Mutating a minibinder against a flavodoxin

Burying an oily side chain releases water favorably, but burying a polar group is costly unless it finds a new partner. A binder faces both problems on this flavodoxin from Actinomycetota, whose site mixes hydrophobic, polar and charged residues across strands, helices and loops. All structures here are models, and the binding effects are predicted from them rather than measured.

Target sequence: MTAVSALEVTSADVLGAAGYLLATPANLGYMSGALKHAFDTTYNDALNATRGRPYGVLVHGESDTEGALLGIRKIVAGLAWRAVAEPVSVIGSVEGRLDDCRELGAVVAASTLGY

Starting minibinder: MVRIGHISPDPSSPTASELARPSNEDEQRALERILLERYEEARRAGDSDRVLAILIEFAAIRYDRRR

Here is the predicted structure of the unmutated complex.
Amino acid sequence: MTAVSALEVTSADVLGAAGYLLATPANLGYMSGALKHAFDTTYNDALNATRGRPYGVLVHGESDTEGALLGIRKIVAGLAWRAVAEPVSVIGSVEGRLDDCRELGAVVAASTLGY
Amino acid sequence: MVRIGHISPDPSSPTASELARPSNEDEQRALERILLERYEEARRAGDSDRVLAILIEFAAIRYDRRR
Repeated sequence: MTAVSALEVTSADVLGAAGYLLATPANLGYMSGALKHAFDTTYNDALNATRGRPYGVLVHGESDTEGALLGIRKIVAGLAWRAVAEPVSVIGSVEGRLDDCRELGAVVAASTLGY
Repeated sequence: MVRIGHISPDPSSPTASELARPSNEDEQRALERILLERYEEARRAGDSDRVLAILIEFAAIRYDRRR
């Protein structure tokens, strides 16, 4: 898995990936401005070229993460990416959530292999 | 920080997660304990970028569970 900062991601990075793990803090209940920027700058090039690609979502906040999840869902619905697992939303401590994080990564990776 | 992963096998290029891959359950638990300590330090410092990076490390942990 190759990780790219949202501020540095390009359309080539998006077009070249077989699947996506989207990770963002829930800043004030919304996705980071960096992730939104990545979508804004790559959306038109990815549209119709990445349909059906698998993705997963990892969000961390100290309270409410629902706004970030909703915002991501709306954008990826327009791109027609395929949700391969429930988002992993971690509020506060990750203790007790380690298997959820690991399973999310495994499911996305497996889905890029055609499962 | 936001990570968009290119998840594709590349047998000629190990990832950072492959370099830290535990070989058994005890090594996995030790790695998880270290990452948990770093996670809580980052949370107490309000460093959401580091918190997120550590969550991505948890998502990338792999080990051989076949016996």

Each mutant is compared with the template, the best design so far. Residues belong to the binder unless marked as the target's.

The first mutant carries p.Glu40Asn, removing a charge from helix 1. The starting design cannot be placed reliably on the target, so Glu40 has no assignable partner. Computed binding hardly moves. The placement stays uncertain, and the template is kept.

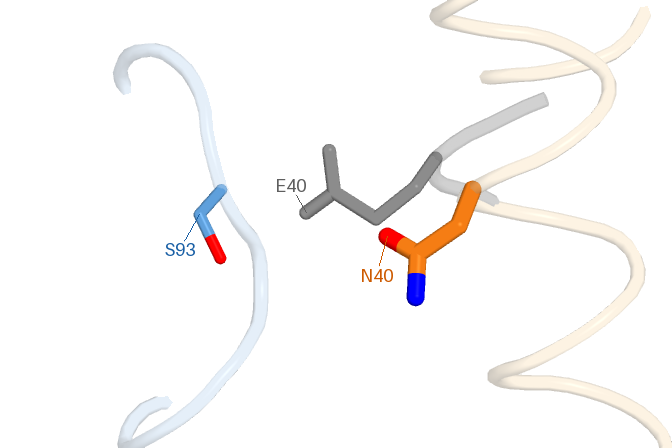
p.Glu40Asn near target Ser93, with the old side chain gray, the new one orange and target residues blue. Each close-up shows one of several predicted models, with close polar atoms joined by dashes; a bond that most other predictions lack is treated as absent in the text.

With p.Met1Trp, a large aromatic ring replaces the terminal methionine, whose contacts are unknown. The predicted effect is neutral. The added surface yields no dependable binding mode.

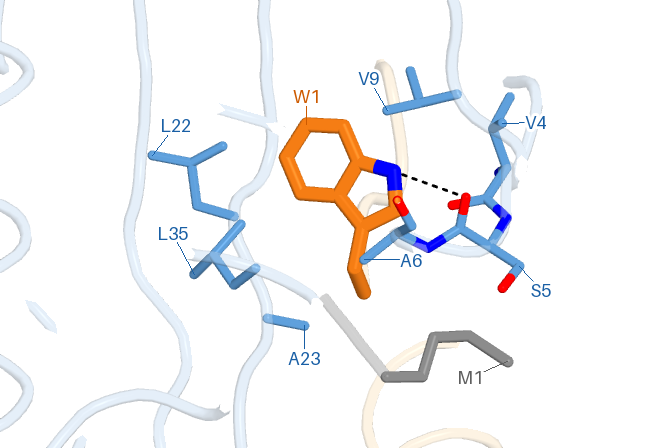
p.Met1Trp near target Val4, Leu22 and Leu35, with the old binder overlaid on the new pose.

In the binder's strand, p.Ile4Val shortens another residue without known partners. This mutant comes out level in the prediction. Both side chains suit a strand, and the docking remains unresolved.

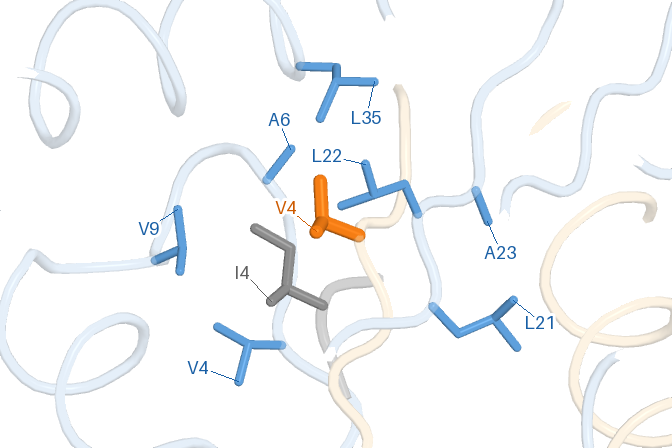
p.Ile4Val near target Val4, Leu21 and Leu22.

Next, p.Val2Phe enlarges a loop residue, again without established contacts. Affinity is expected to stay about the same. The complex is still ill defined, and the starting design remains the template.

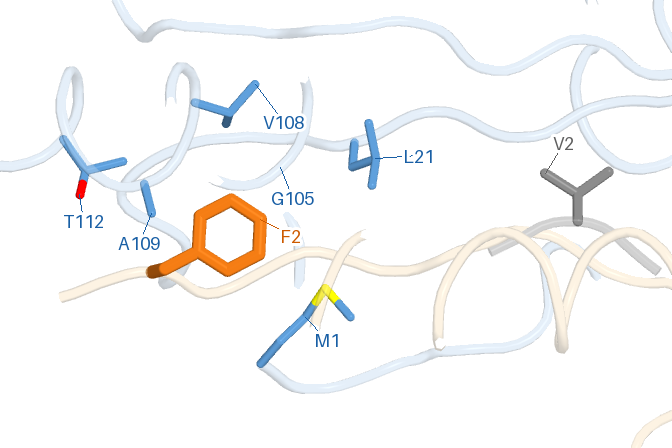
p.Val2Phe near target Leu21, Val108 and Ala109, with the old binder overlaid on the new pose.

One mutant combines p.Gly5Ala in the strand, p.Pro9Ala in a loop, p.Gln28Glu in helix 1 and p.Phe58Leu in helix 2, all positions without assignable contacts. Computed binding goes up, and all four enter the template. A credible pose emerges: Ala5 makes a backbone hydrogen bond with target Leu21, and Leu58 rests against target Val94 and Leu98. Glu28 grazes target Arg102, while Ala9 has no consistent partner. A less flexible strand and better hydrophobic fit may both help, but their shares cannot be separated.

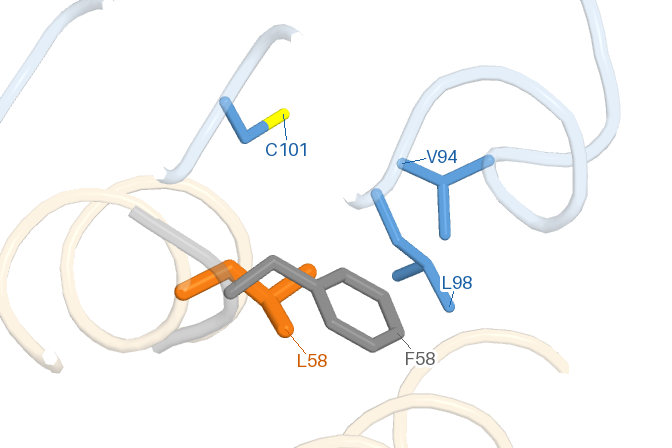
p.Phe58Leu beside target Val94, Leu98 and Cys101.

In helix 2, p.Val51Ile adds a carbon to a residue lying against target His60. The prediction is essentially unchanged. Ile51 keeps that contact and Arg43 gains one with target Ser93, but the mutation is not retained.

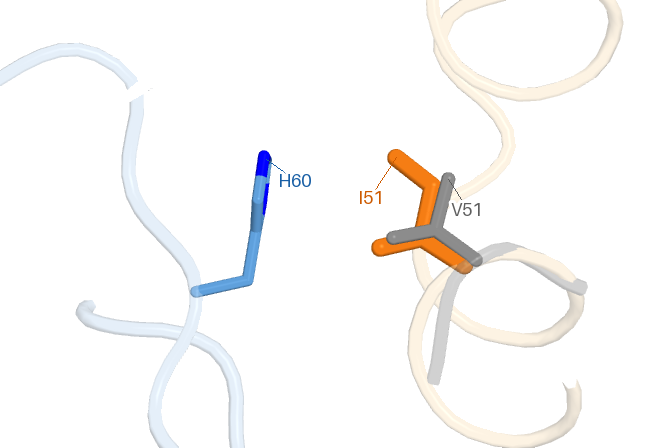
p.Val51Ile beside target His60.

The next mutant carries p.Val2Thr, p.Arg43Val, p.Ala59Val and p.Ala60Ser. Val2 has no regular partner, whereas Arg43 forms a salt bridge with target Glu62 and touches target Gly92. Ala59 skims several target residues, including Leu21, Leu58 and Cys101, and Ala60 meets target Met1. The predicted effect is negative. The pose becomes unreliable again, possibly because the salt bridge is gone or because valine crowds position 59.

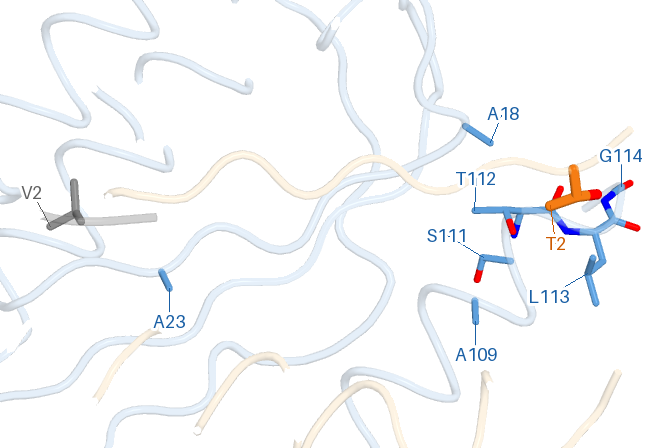
p.Val2Thr near target Ala109, Thr112 and Leu113, with the mutant overlaid on the earlier design's pose.

With p.Arg3Ser, a loop residue lacking persistent contacts loses its charge. Computed binding holds steady. Ser3 makes a backbone hydrogen bond with target Ala23, but this brings no evident advantage, and arginine stays.

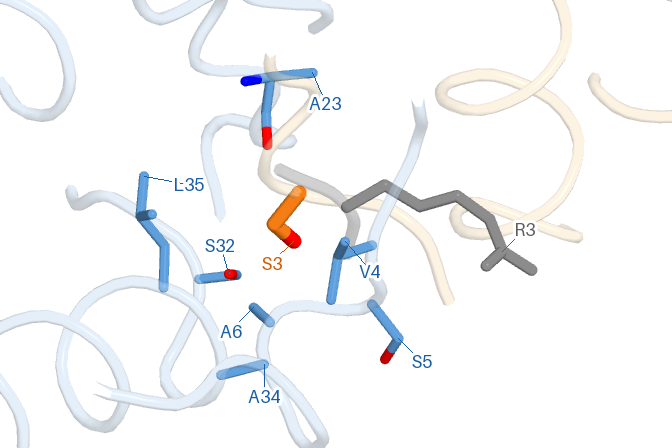
p.Arg3Ser near target Ala23, Ser32 and Leu35.

The pair p.Met1Gly and p.Ser48Asp alters the terminus and helix 2, where neither residue consistently reaches the target. It is expected to enhance affinity, and both are carried forward. Gly1 brushes target Pro25 and Asp48 brushes target Asn27, contacts too light to explain the gain.

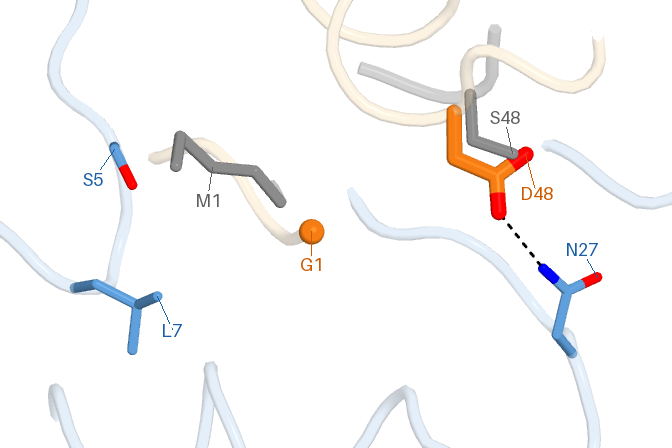
p.Met1Gly and p.Ser48Asp with target Ser5, Leu7 and Asn27.

In the strand, p.Ser8Pro replaces a residue that just reaches target Gly16. The mutant ties with the template in the prediction and is set aside. Pro8 also grazes target Ala17 and Ala18, apparently too faintly to matter.

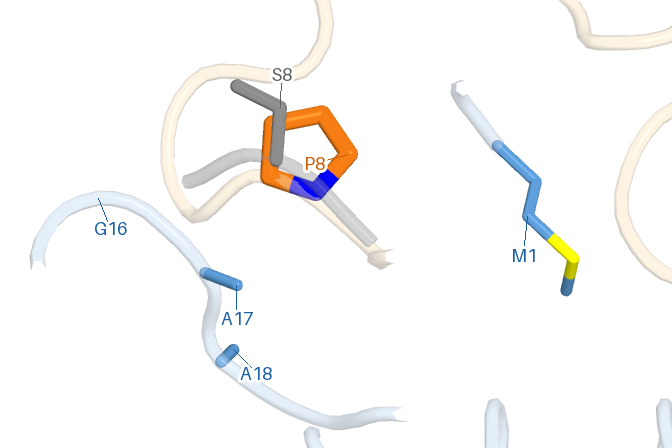
p.Ser8Pro near target Gly16, Ala17 and Ala18.

Helix 1 then receives p.Leu36Phe and p.Tyr39Ser. Leu36 lies against target Val94 and Glu95. Tyr39 covers target His60 and the Gly92 to Val94 loop, hydrogen bonding to His60 and the Gly92 backbone. Computed binding goes down. Phe36 additionally reaches target Leu98, but Ser39 retains only a glancing contact with target Val94. The pose shifts, bringing Asp48 near the like charge of target Glu62. Losing the tyrosine's broad surface is a plausible cause, though it is not isolated.

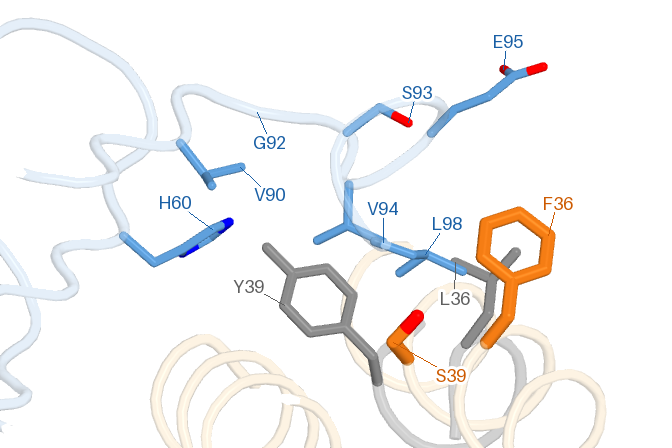
p.Leu36Phe and p.Tyr39Ser beside target His60, Gly92, Val94 and Leu98.

Now p.Pro11Gly, at a loop position without regular contacts, accompanies p.Val51Ile, beside target His60. This mutant comes out ahead in the prediction and becomes the template. Ile51 keeps its partner, and Gly11 skims target Ser5 and Leu7. The pose shifts: Arg3 and Ala5 gain backbone hydrogen bonds to target Ala18 and Gly19, and Ile4 meets target Tyr20 while losing its backbone bond to target Val4. Since Ile51 alone was neutral on an earlier template, a more flexible loop may be letting the strand settle differently.

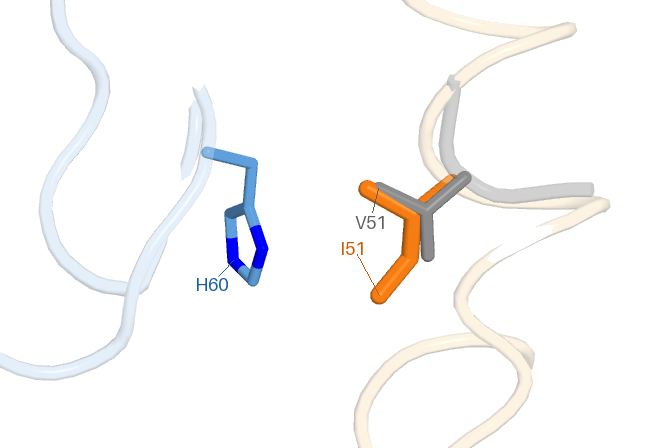
p.Val51Ile from the double mutant, beside target His60.

Another mutant combines p.Asp10Pro, p.Tyr39Gln, p.Leu55Phe and p.Tyr63Arg. Asp10 has a backbone hydrogen bond to target Ser5, Tyr39 holds target His60 and the Gly92 loop, and Leu55 touches target Val94. Tyr63 lies across target Leu21, Gly105 and Ala109. The predicted effect is strongly negative. Pro10 meets target Leu7 and Ala34, but the other three positions disengage, and in the shifted pose Glu32 loses its salt bridge to target Arg102. Disrupting several packing residues at once probably explains the size of the drop.

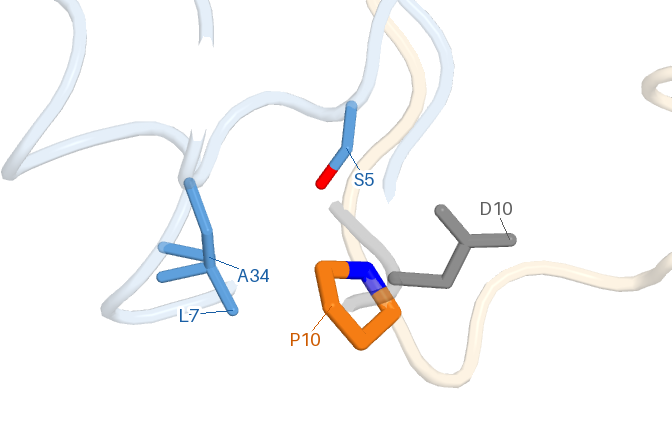
p.Asp10Pro near target Ser5, Leu7 and Ala34.

The mutations p.Asp10Leu and p.Asp64Leu replace two acids, the first bonded through backbone to target Ser5, the second grazing target Met1. Together they are expected to reduce affinity. Leu10 loses the bond and only skims target Asn27 and Ala34, while Leu64 finds no lasting partner. Both leucines may add greasy surface without burying it.

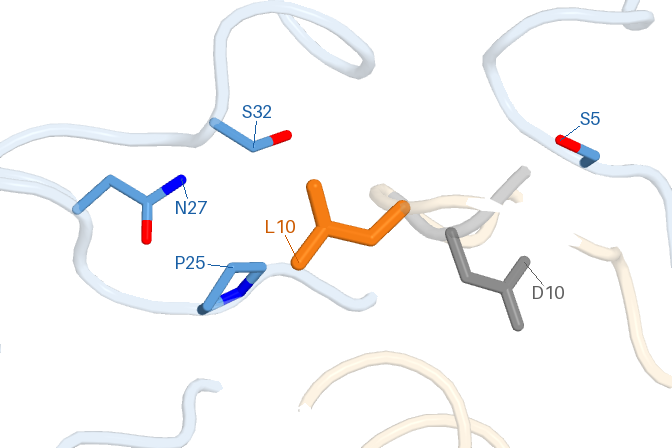
p.Asp10Leu near target Ser5, Pro25 and Asn27.

With p.Leu36His and p.Arg43Lys, the changes fall on the leucine against target Val94 and Glu95 and the arginine bridging to target Glu62. The mutant falls behind in the prediction. His36 also reaches target Leu98. Lys43 keeps the salt bridge but loses arginine's hydrogen bond to the target Gly92 backbone and its contact with target Ser93. As with Phe36, Leu58 lets go of target Val94, so a ring at 36 may disturb neighboring packing, although lysine could also be responsible.

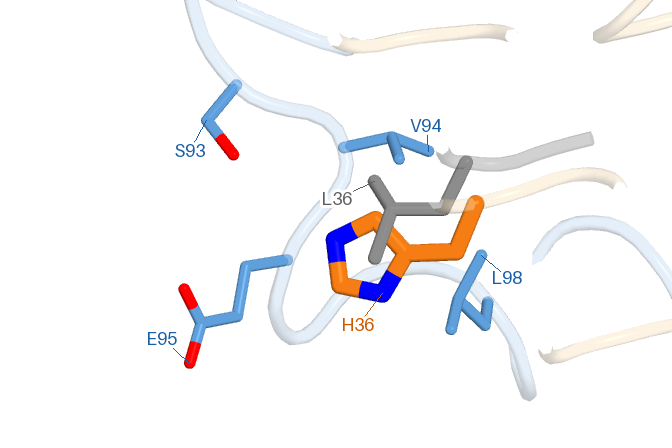
p.Leu36His beside target Val94, Glu95 and Leu98.

In helix 2, p.Leu52Ser shrinks a side chain resting on target Ala23, Thr24 and Pro25. Computed binding goes up, and serine joins the template. Ser52 still touches target Ala23 and now hydrogen bonds to target His60. Asp48 gains packing against target Pro25 and His60, and Leu55 against target Leu58, although Tyr39 gives up both hydrogen bonds. The smaller residue probably lets the helix sit closer while supplying the histidine with a polar partner.

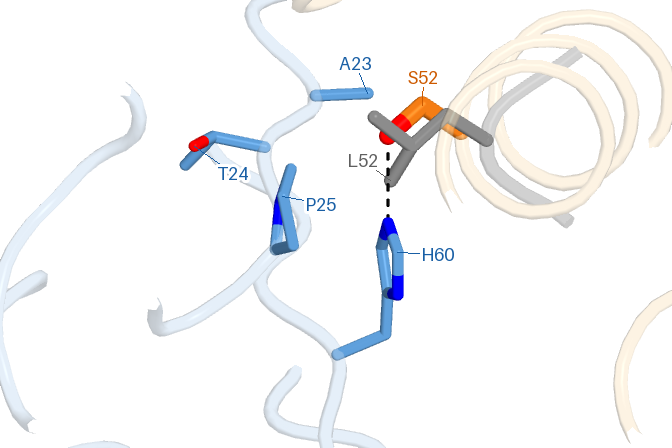
p.Leu52Ser beside target Ala23, Thr24, Pro25 and His60.

Next comes p.Asp10Thr, where the aspartate now only brushes target Ser5 and Ala6. The predicted effect is negligible, so Asp10 stays. Thr10 forms backbone hydrogen bonds with both residues, which may simply replace bonds to water.

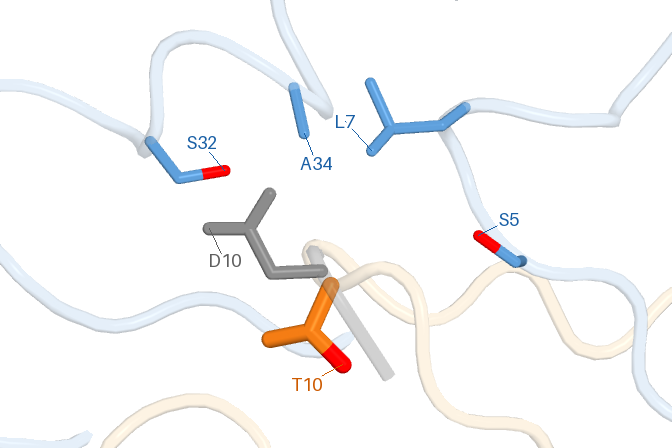
p.Asp10Thr near target Ser5, Leu7 and Ser32.

The mutation p.Asp64Arg reverses the charge of a helix 2 residue that grazes target Met1. It is expected to enhance affinity and is kept. Arg64 has no stable target contact, so direct interactions do not explain the result. Better helix formation or overall charge balance might contribute.

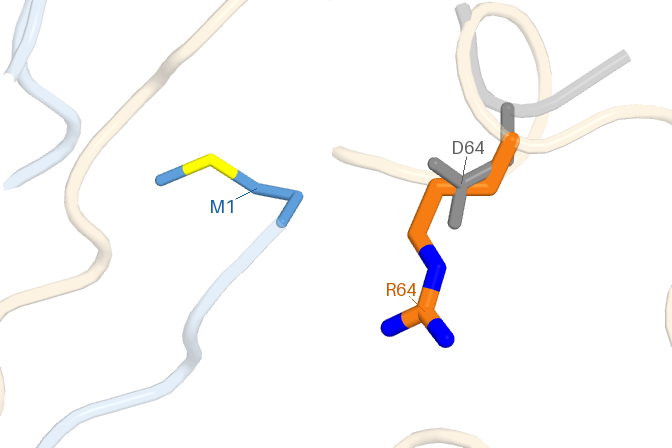
p.Asp64Arg near target Met1.

This mutant is the best design overall, far ahead of the start in the prediction and with a confidently modelled interface. It carries p.Met1Gly, p.Gly5Ala, p.Pro9Ala, p.Pro11Gly, p.Gln28Glu, p.Ser48Asp, p.Val51Ile, p.Leu52Ser, p.Phe58Leu and p.Asp64Arg.

Final minibinder: GVRIAHISADGSSPTASELARPSNEDEERALERILLERYEEARRAGDDDRISAILIELAAIRYRRRR

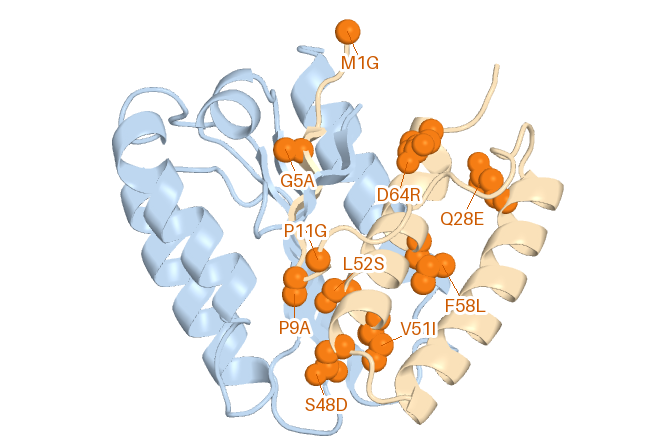
The final complex, with the target pale blue, the binder pale orange and side chains that differ from the start shown as orange spheres.

The predictions favor a binder whose residues 3 to 9 pair through backbone hydrogen bonds with the target's Ala18 to Ala23 and Thr2 to Ala6 stretches, followed by a flexible loop. The helices supply hydrophobic and aromatic side chains: Leu36, Tyr39 and Leu58 around target Val94, Ile51 and Leu55 at target His60, and Ile56 and Tyr63 at target Leu21. Position 52 suits a small polar residue that can bond to target His60, and position 59 has only been seen to fit as alanine. Around this core, Arg43, Glu32 and Arg62 pair with target Glu62, Arg102 and Glu103 respectively, while arginine is preferred to aspartate at the peripheral position 64.

The predictions discourage leucine at 52. With less certainty, because these changes came in combinations, they also disfavor rings at 36, replacing Tyr39, Arg43 or Tyr63, and adding hydrophobic side chains where the target cannot bury them.